# A nanobody against arsenate reductase, one swap at a time

Our target is arsenate reductase: MADFTIYHNPRCTKSRETLALLEEHGVKPKVIEYLKTPPTAAQLKDIVAKLGIKPQDLVRKGEEIYKEKYAGKTLTDAQWIAALVKDPILIERPIVISGKRAILGRPPESVEALLR

Our starting nanobody, numbered sequentially like the target: QVQLVESGGGLVQAGGSLRLSCAASGRTSSLFSDGWFRQAPGKEREIVGAINLTAGKTYYADSVRGRVTISRDYAQNTVYLQMNSLKPEDTAVYYCAASEKNSYDKFPKEEFYDYWGQGTQVTVSS

In silico complex, binder last:
């Protein structure tokens, strides 16, 4: 059984549904509440690499802090990583990691690919 | 081994809609992306669109932008291509393709894809 980690926000419906789905399949993931314990730059680099996306694609553009500080700016990948470290509310969630793979639980059912 | 089976092709009138399905079986948990390609008679095969399976990011060719939508049924390992406002120039054999490679920069290129379906004919009449 591979170790699982979920970057979780208990106030987010999709994050709760994703965690419940993992538990229904007998998985007890390490739960990281990223708003309380923000990921490091190294952890975020690993996450986006496993997802196969640019750091910019992990950014929640609906947040007021995005509109205030980042909208309309052209940032490098490193600068976006730094922005996500500094302002973790911007991090899209939930993120489920198993070994060399990561899946964004939007929709929650997408993480079933990690269960095979 | 991953096997891909397309379905949903057929004859449709111009302006109509059609939904193609790509059902994947075998070792599907290793897949990072699914792509849709098409080949019209006498033309080279071209990308229609693609989806990153881990984060849901989609890409669409300019020729179909605004008229197609890629979606996925994660429970059934099936990716759909919804095509609307069809034109006679959309007539082609449509192929589903899938990749184990983890690279978002390579969505449009054929060599990126490891597995291919047999194709399904779409014919749009005027």
């Amino acid at each position: 059984m591979a170790d699982f980690t979920i970057y979780h926000n208990p106030r987010c419906t999709k994050s709760r549904e994703t965690l419940a789905l993992l538990e229904e399949h007998g998985v007890k993931p390490k739960v990281i509440e990223y708003l309380k314990t923000p990921p490091t730059a190294a952890q975020l680099k690993d996450i986006v690499a496993k997802l196969g996306i640019k750091p910019q694609d992990l950014v929640r553009k609906g947040e007021e802090i995005y509109k205030e500080k980042y909208a309309g700016k052209t940032l490098t990948d490193a600068q976006w990583i730094a922005a996500l470290v500094k302002d973790p509310i911007l991090i899209e969630r939930p993120i489920v990691i198993s070994g060399k793979r990561a899946i964004l639980g939007r929709p929650p059912e997408s993480v079933e690919a990690l269960l095979r | 081994q991953v096997q891909l089976v397309e379905s949903g092709g057929g004859l449709v009138q111009a302006g109509g809609s059609l939904r193609l399905s790509c059902a994947a079986s075998g070792r599907t948990s290793s897949l990072f992306s699914d792509g849709w390609f098409r080949q019209a008679p006498g033309k080279e095969r071209e990308i229609v669109g693609a989806i990153n399976l881990t984060a849901g990011k989609t890409y669409y060719a300019d020729s179909v932008r605004g008229r197609v939508t890629i979606s996925r049924d994660y429970a059934q390992n099936t990716v759909y291509l919804q095509m609307n406002s069809l034109k006679p120039e959309d007539t082609a054999v449509y192929y589903c393709a899938a990749s184990e490679k983890n690279s978002y920069d390579k969505f449009p290129k054929e060599e990126f894809y490891d597995y291919w379906g047999q194709g399904t004919q779409v014919t749009v009449s005027s």

The structures and binding effects we discuss are all computed, and none has been tested experimentally.

## CDR3 and CDR2 side chains

We begin with E110P. Benchmarked against the parent, meaning our best design so far, it ranks about equally for predicted binding. Neither glutamate nor proline at this CDR3 position keeps steady contact with the target. The parent stays.

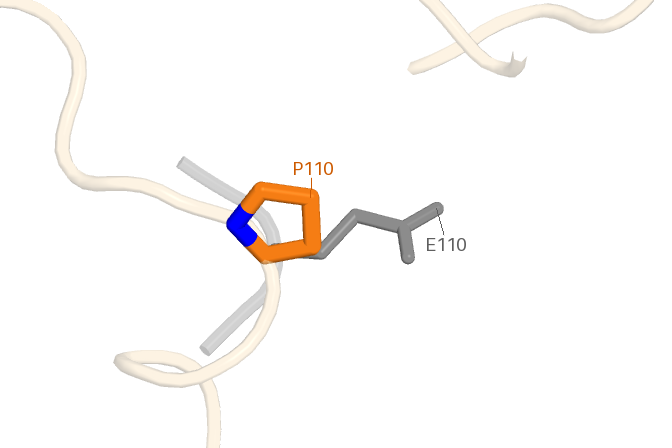
E110P, with no target residue near enough to draw; close-ups show old side chains in gray, new ones in orange and target residues in blue. Dashes in these pictures mark polar contacts in a single prediction; some don't hold up in repeat predictions, and the text doesn't count them.

The next swap is A55M, and the modeled hold on the target is neither tighter nor looser. In CDR2, Ala55 rests against target Ile53, while methionine also reaches Leu51 and Leu104. Elsewhere, binder Tyr74 gains a backbone hydrogen bond to target Arg116, but binder Tyr104 loses touch with target Lys54. These changes may cancel, and we keep alanine.

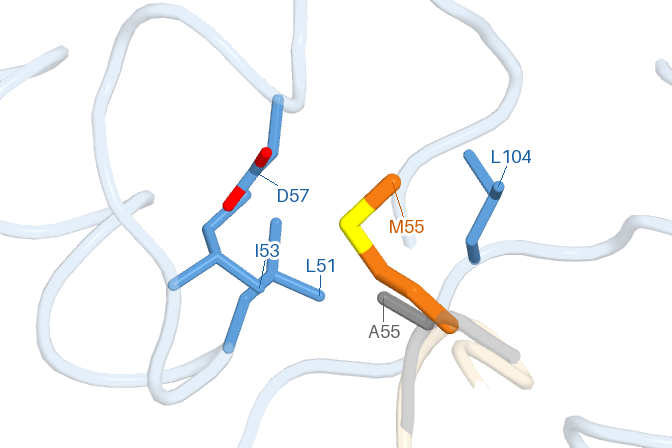
A55M beside target Leu51, Ile53, Asp57 and Leu104.

## Along target Lys50 to Lys54

D105Y probably impairs binding severely. Asp105, in CDR3, only grazes target Lys54, yet with tyrosine the complex cannot be placed reliably. Losing a negative charge near that lysine may matter, though so faint a contact explains little.

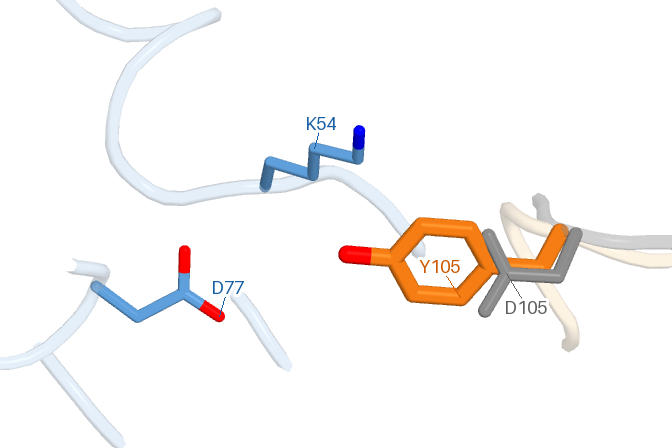
D105Y laid onto the parent's pose, with target Lys54 and Asp77.

According to the structural model, F32R greatly decreases binding. Phe32, in CDR1, just brushes target Lys50, and the arginine variant has no dependable placement. A positive charge may be unwelcome beside that lysine, or the ring may support its own loop.

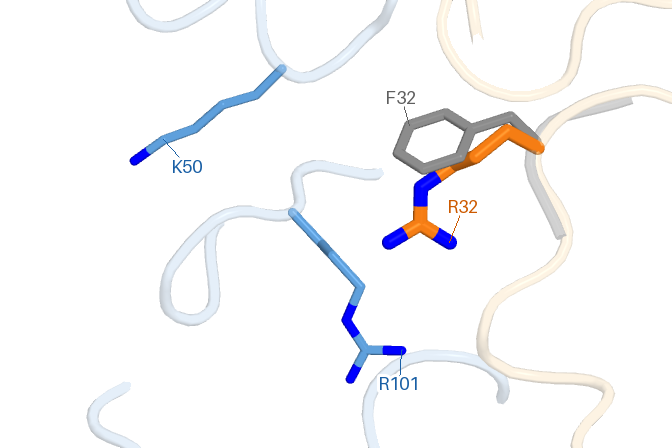
F32R laid onto the parent's pose, with target Lys50 and Arg101.

With Y104E, predicted binding deteriorates sharply versus the parent. CDR3's Tyr104 lies across target Gly52, Ile53 and Lys54, whereas glutamate leaves the docking uncertain. An acid could pair with the lysine, but apparently that cannot replace the tyrosine's broad fit.

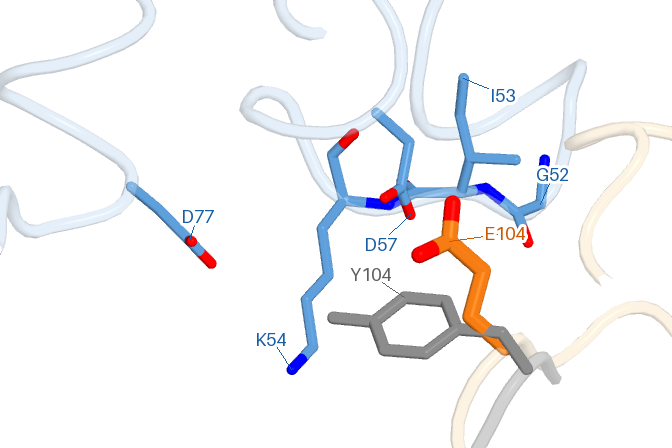
Y104E laid onto the parent's pose, with target Gly52, Ile53, Lys54, Asp57 and Asp77.

Benchmarked against the parent, T54M ranks far lower for predicted binding. CDR2's Thr54 hydrogen-bonds to the backbone of target Leu51, nestles against Leu51 and Ile103, and pairs backbone to backbone with Leu104. Methionine gives no trustworthy arrangement, plausibly because it is longer and cannot donate a side-chain hydrogen bond. None of these swaps is kept.

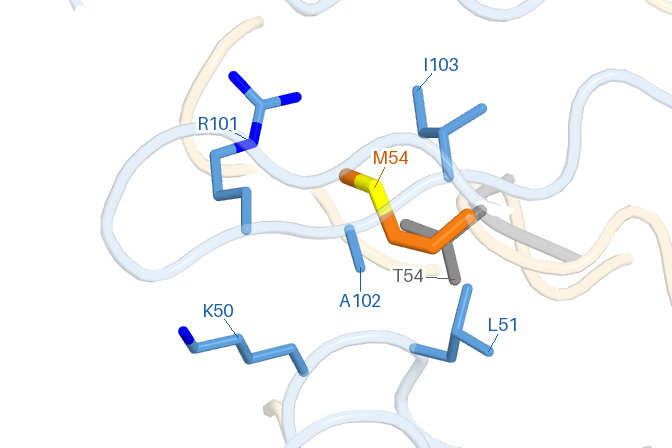
T54M beside target Lys50, Leu51, Arg101, Ala102 and Ile103.

## The binder's loops and their footing

Now we make P108G, and the modeled hold is tighter. Neither residue at this CDR3 position touches the target steadily, so contacts do not explain the gain. Glycine's flexibility might let the loop settle more comfortably. This variant becomes the parent.

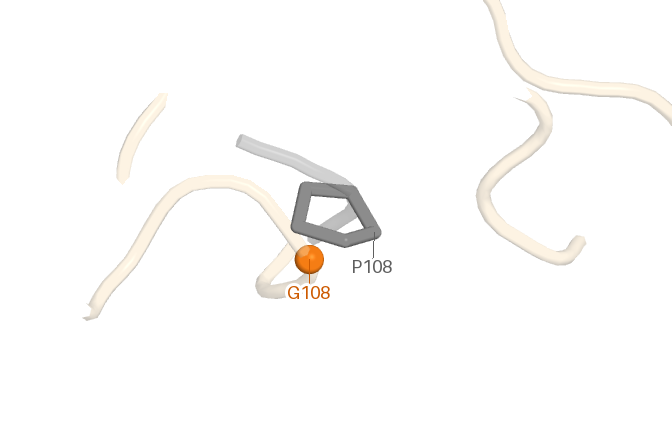
P108G, with no target residue near enough to draw.

N52Y probably impairs binding. CDR2's Asn52 hydrogen-bonds to the backbone of target Leu51 and Gly52. Tyrosine keeps the Gly52 bond and leans on Gly52 and Ile53, but loses the Leu51 bond.

The neighbors shift too. Binder Ser29, Ala55 and Lys57 lose their packing against target Ala113, Leu104 and Asp57, respectively. Binder Tyr104 now meets that aspartate, and binder Asp105 brings a like charge close to it. The ring seems to disturb the wider fit, so asparagine stays.

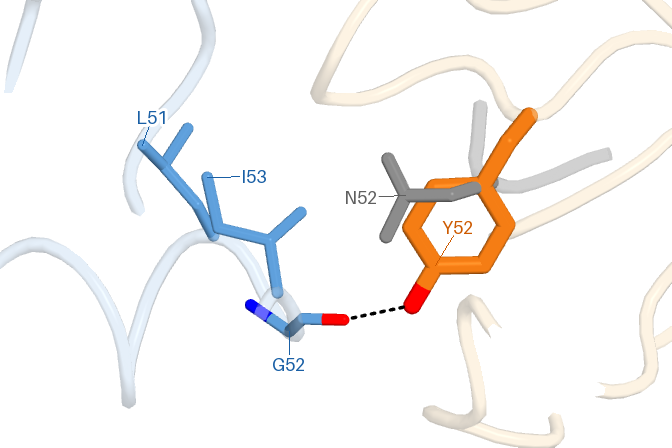
N52Y beside target Leu51, Gly52 and Ile53.

According to the structural model, Y104K greatly decreases binding. Where tyrosine covers target Gly52, Ile53 and Lys54, lysine yields no reliable complex. Both charges have now fared badly here, suggesting that the loss of tyrosine itself is what matters.

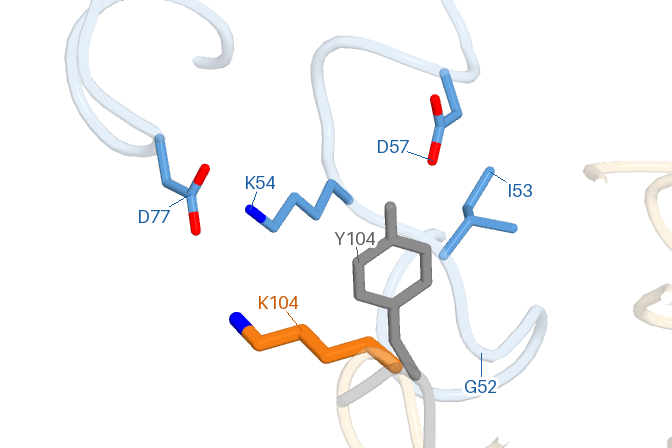
Y104K laid onto the parent's pose, with target Gly52, Ile53, Lys54, Asp57 and Asp77.

With F32K, predicted binding falls far below the parent's. In this parent, Phe32 rests against target Arg101, which lysine hardly reaches. Binder Ala55 also loses target Leu104, and binder Asn102 loses its hydrogen bond to the backbone of target Gly52. An aromatic ring can sit favorably against arginine, whereas another positive charge would tend to be repelled.

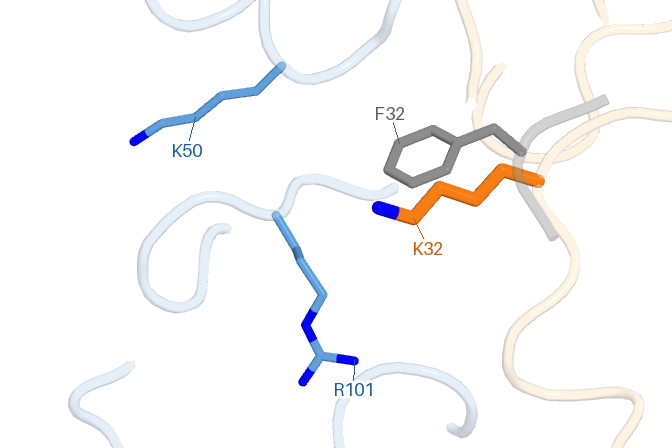
F32K beside target Lys50 and Arg101.

Benchmarked against the parent, A55S ranks far lower for predicted binding. Ala55 tucks against target Ile53 and Leu104, and with serine the placement becomes uncertain. Since the larger methionine was tolerated earlier, the likely problem is a polar hydroxyl on a greasy patch. The P108G design remains our parent.

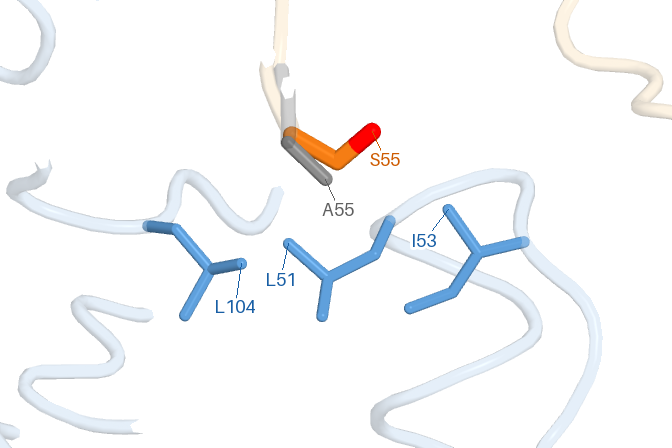
A55S beside target Leu51, Ile53 and Leu104.

## Around target Arg101 and Ile53

Our next swap is T54N, and the modeled hold is much tighter. Asparagine preserves threonine's hydrogen bond to the target's Leu51 backbone, its packing against Leu51 and Ile103, and its backbone pairing with Leu104. It adds packing and a hydrogen bond with target Arg101, although binder Asn102 loses its bond to target Gly52.

An amide can both donate and accept, which probably lets it bridge Leu51 and Arg101 as neither threonine nor methionine does. We carry T54N forward alongside P108G.

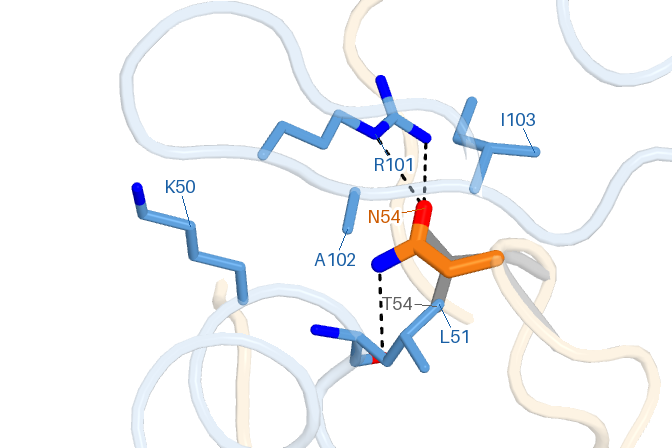
T54N beside target Lys50, Leu51, Arg101, Ala102 and Ile103.

Y104F probably impairs binding severely. Phenylalanine still lies against target Ile53 and Lys54, and adds Gly52. But binder Leu31 loses its backbone hydrogen bond to target Arg101, Asn54 stops packing against that arginine, and Ala55 loses target Leu104. A ring alone appears insufficient, though no direct contact explains why the hydroxyl matters.

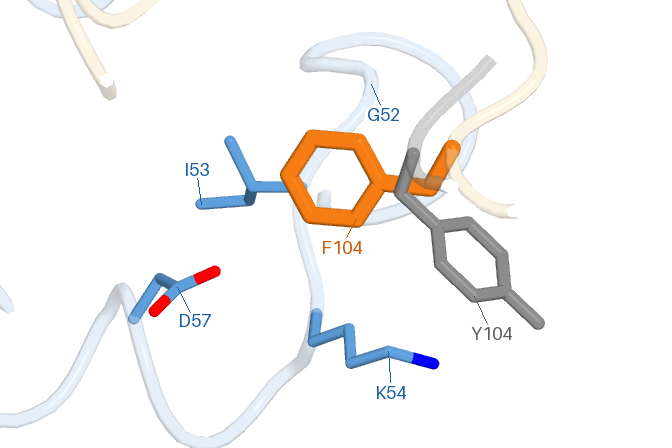
Y104F beside target Gly52, Ile53, Lys54 and Asp57.

According to the structural model, S29Q greatly decreases binding. CDR1's Ser29 makes a backbone hydrogen bond to target Arg101 and fits against Ala113 and Arg116. Glutamine leaves the complex unresolved, perhaps because this spot has room only for a small side chain.

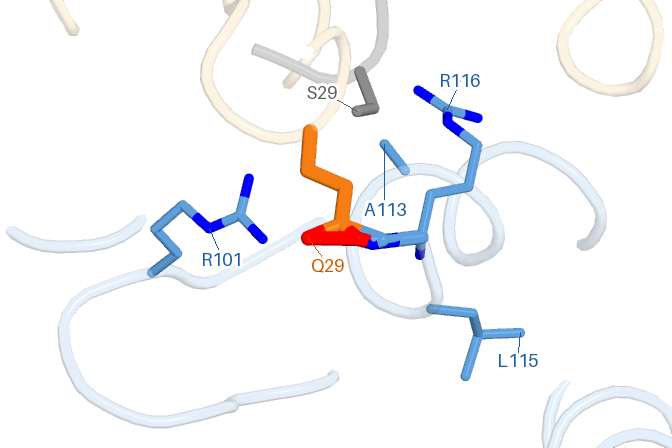
S29Q beside target Arg101, Ala113, Leu115 and Arg116.

With N52A, predicted binding deteriorates sharply. Alanine lacks the amide that bonds to the backbone of target Leu51 and Gly52, and no convincing complex emerges. Tyrosine, which kept the Gly52 bond, cost less on an earlier parent, so these bonds look important.

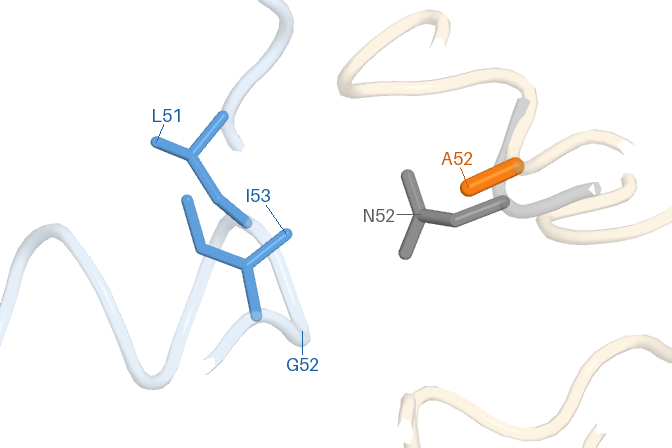
N52A beside target Leu51, Gly52 and Ile53.

Benchmarked against the parent, F32D ranks far lower for predicted binding. Aspartate might seem a natural partner for target Arg101, where Phe32 rests, but the variant cannot be docked with confidence. After arginine and lysine, this points to a need for the ring's shape or nonpolar surface, beyond any effect of charge.

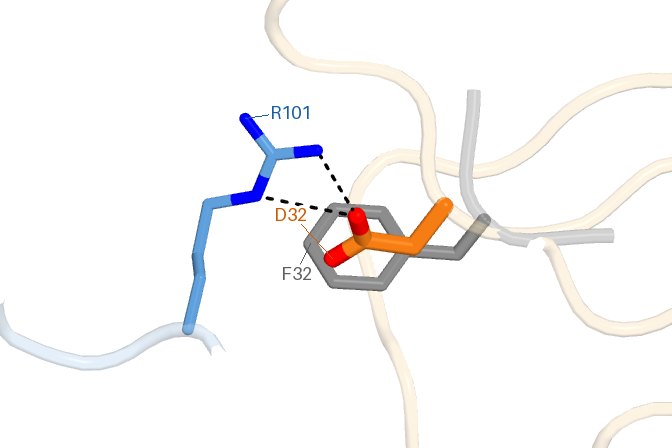
F32D beside target Arg101.

We turn to Y104D, and the modeled hold is much looser. Tyrosine's contact with target Ile53 and Lys54 gives way to an uncertain arrangement. Short, charged aspartate offers neither the ring nor the hydroxyl that this site seems to want.

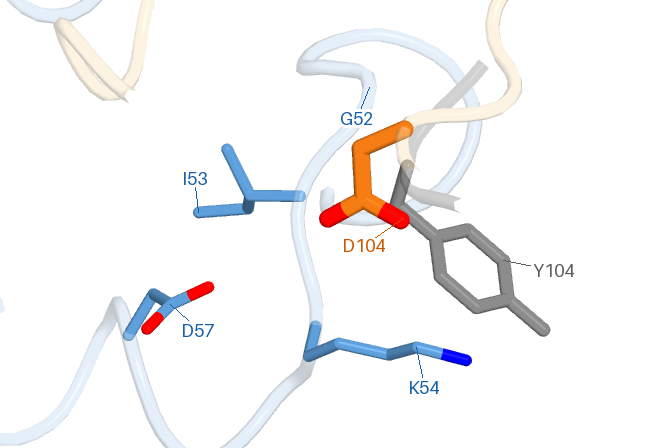
Y104D beside target Gly52, Ile53, Lys54 and Asp57.

N102D probably impairs binding severely. CDR3's Asn102 hydrogen-bonds to the backbone of target Ala49 and Lys50, near the end of a helix, and aspartate gives no reliable placement. It is similar in size but cannot donate to backbone carbonyls, and its charge may repel them. The parent is unchanged.

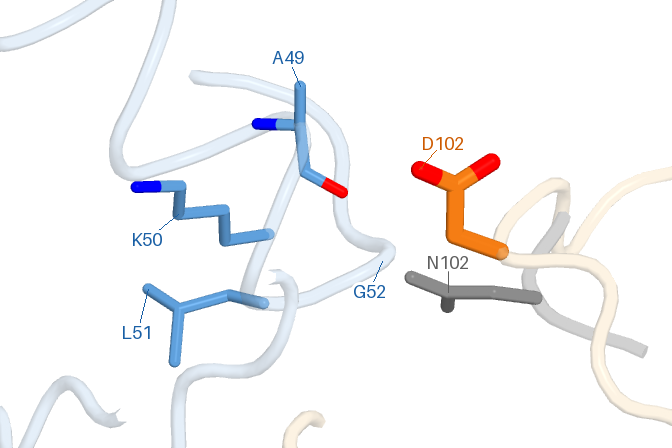
N102D beside target Ala49, Lys50, Leu51 and Gly52.

## What this target wants

Our best design is T54N+P108G, predicted to bind far better than the start, with a confidently modeled interface.

Its sequence: QVQLVESGGGLVQAGGSLRLSCAASGRTSSLFSDGWFRQAPGKEREIVGAINLNAGKTYYADSVRGRVTISRDYAQNTVYLQMNSLKPEDTAVYYCAASEKNSYDKFGKEEFYDYWGQGTQVTVSS

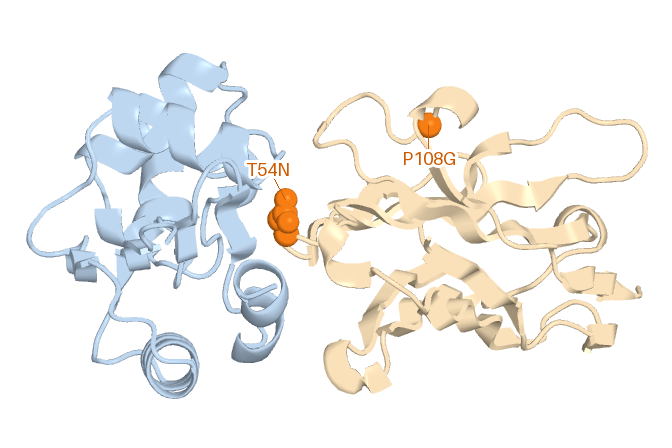
The final complex, with the target pale blue, the binder pale orange and the changed side chains as orange spheres.

The predictions favor neutral hydrogen-bond donors facing the target's backbone from Ala49 to Gly52. Asparagines at binder positions 52, 54 and 102 supply them, and Asn54 also engages target Arg101. Around that arginine, the models prefer phenylalanine at binder position 32 and small serine at 29, with Leu31 contributing through its backbone.

For the target's Ile53 region, they favor a nonpolar residue at binder position 55 and tyrosine, hydroxyl included, at 104. Binder Lys57 forms a salt bridge with target Asp57, and framework Tyr74 hydrogen-bonds to target Glu109 and Glu112, though neither binder position was varied. Away from the contacts, glycine is preferred to proline at 108, and Asp105 is worth keeping despite its faint contact.

The predictions argue against charges at binder positions 32 and 104, an acid at 102, a hydroxyl at 55, and long or bulky side chains at 29, 52 and 54.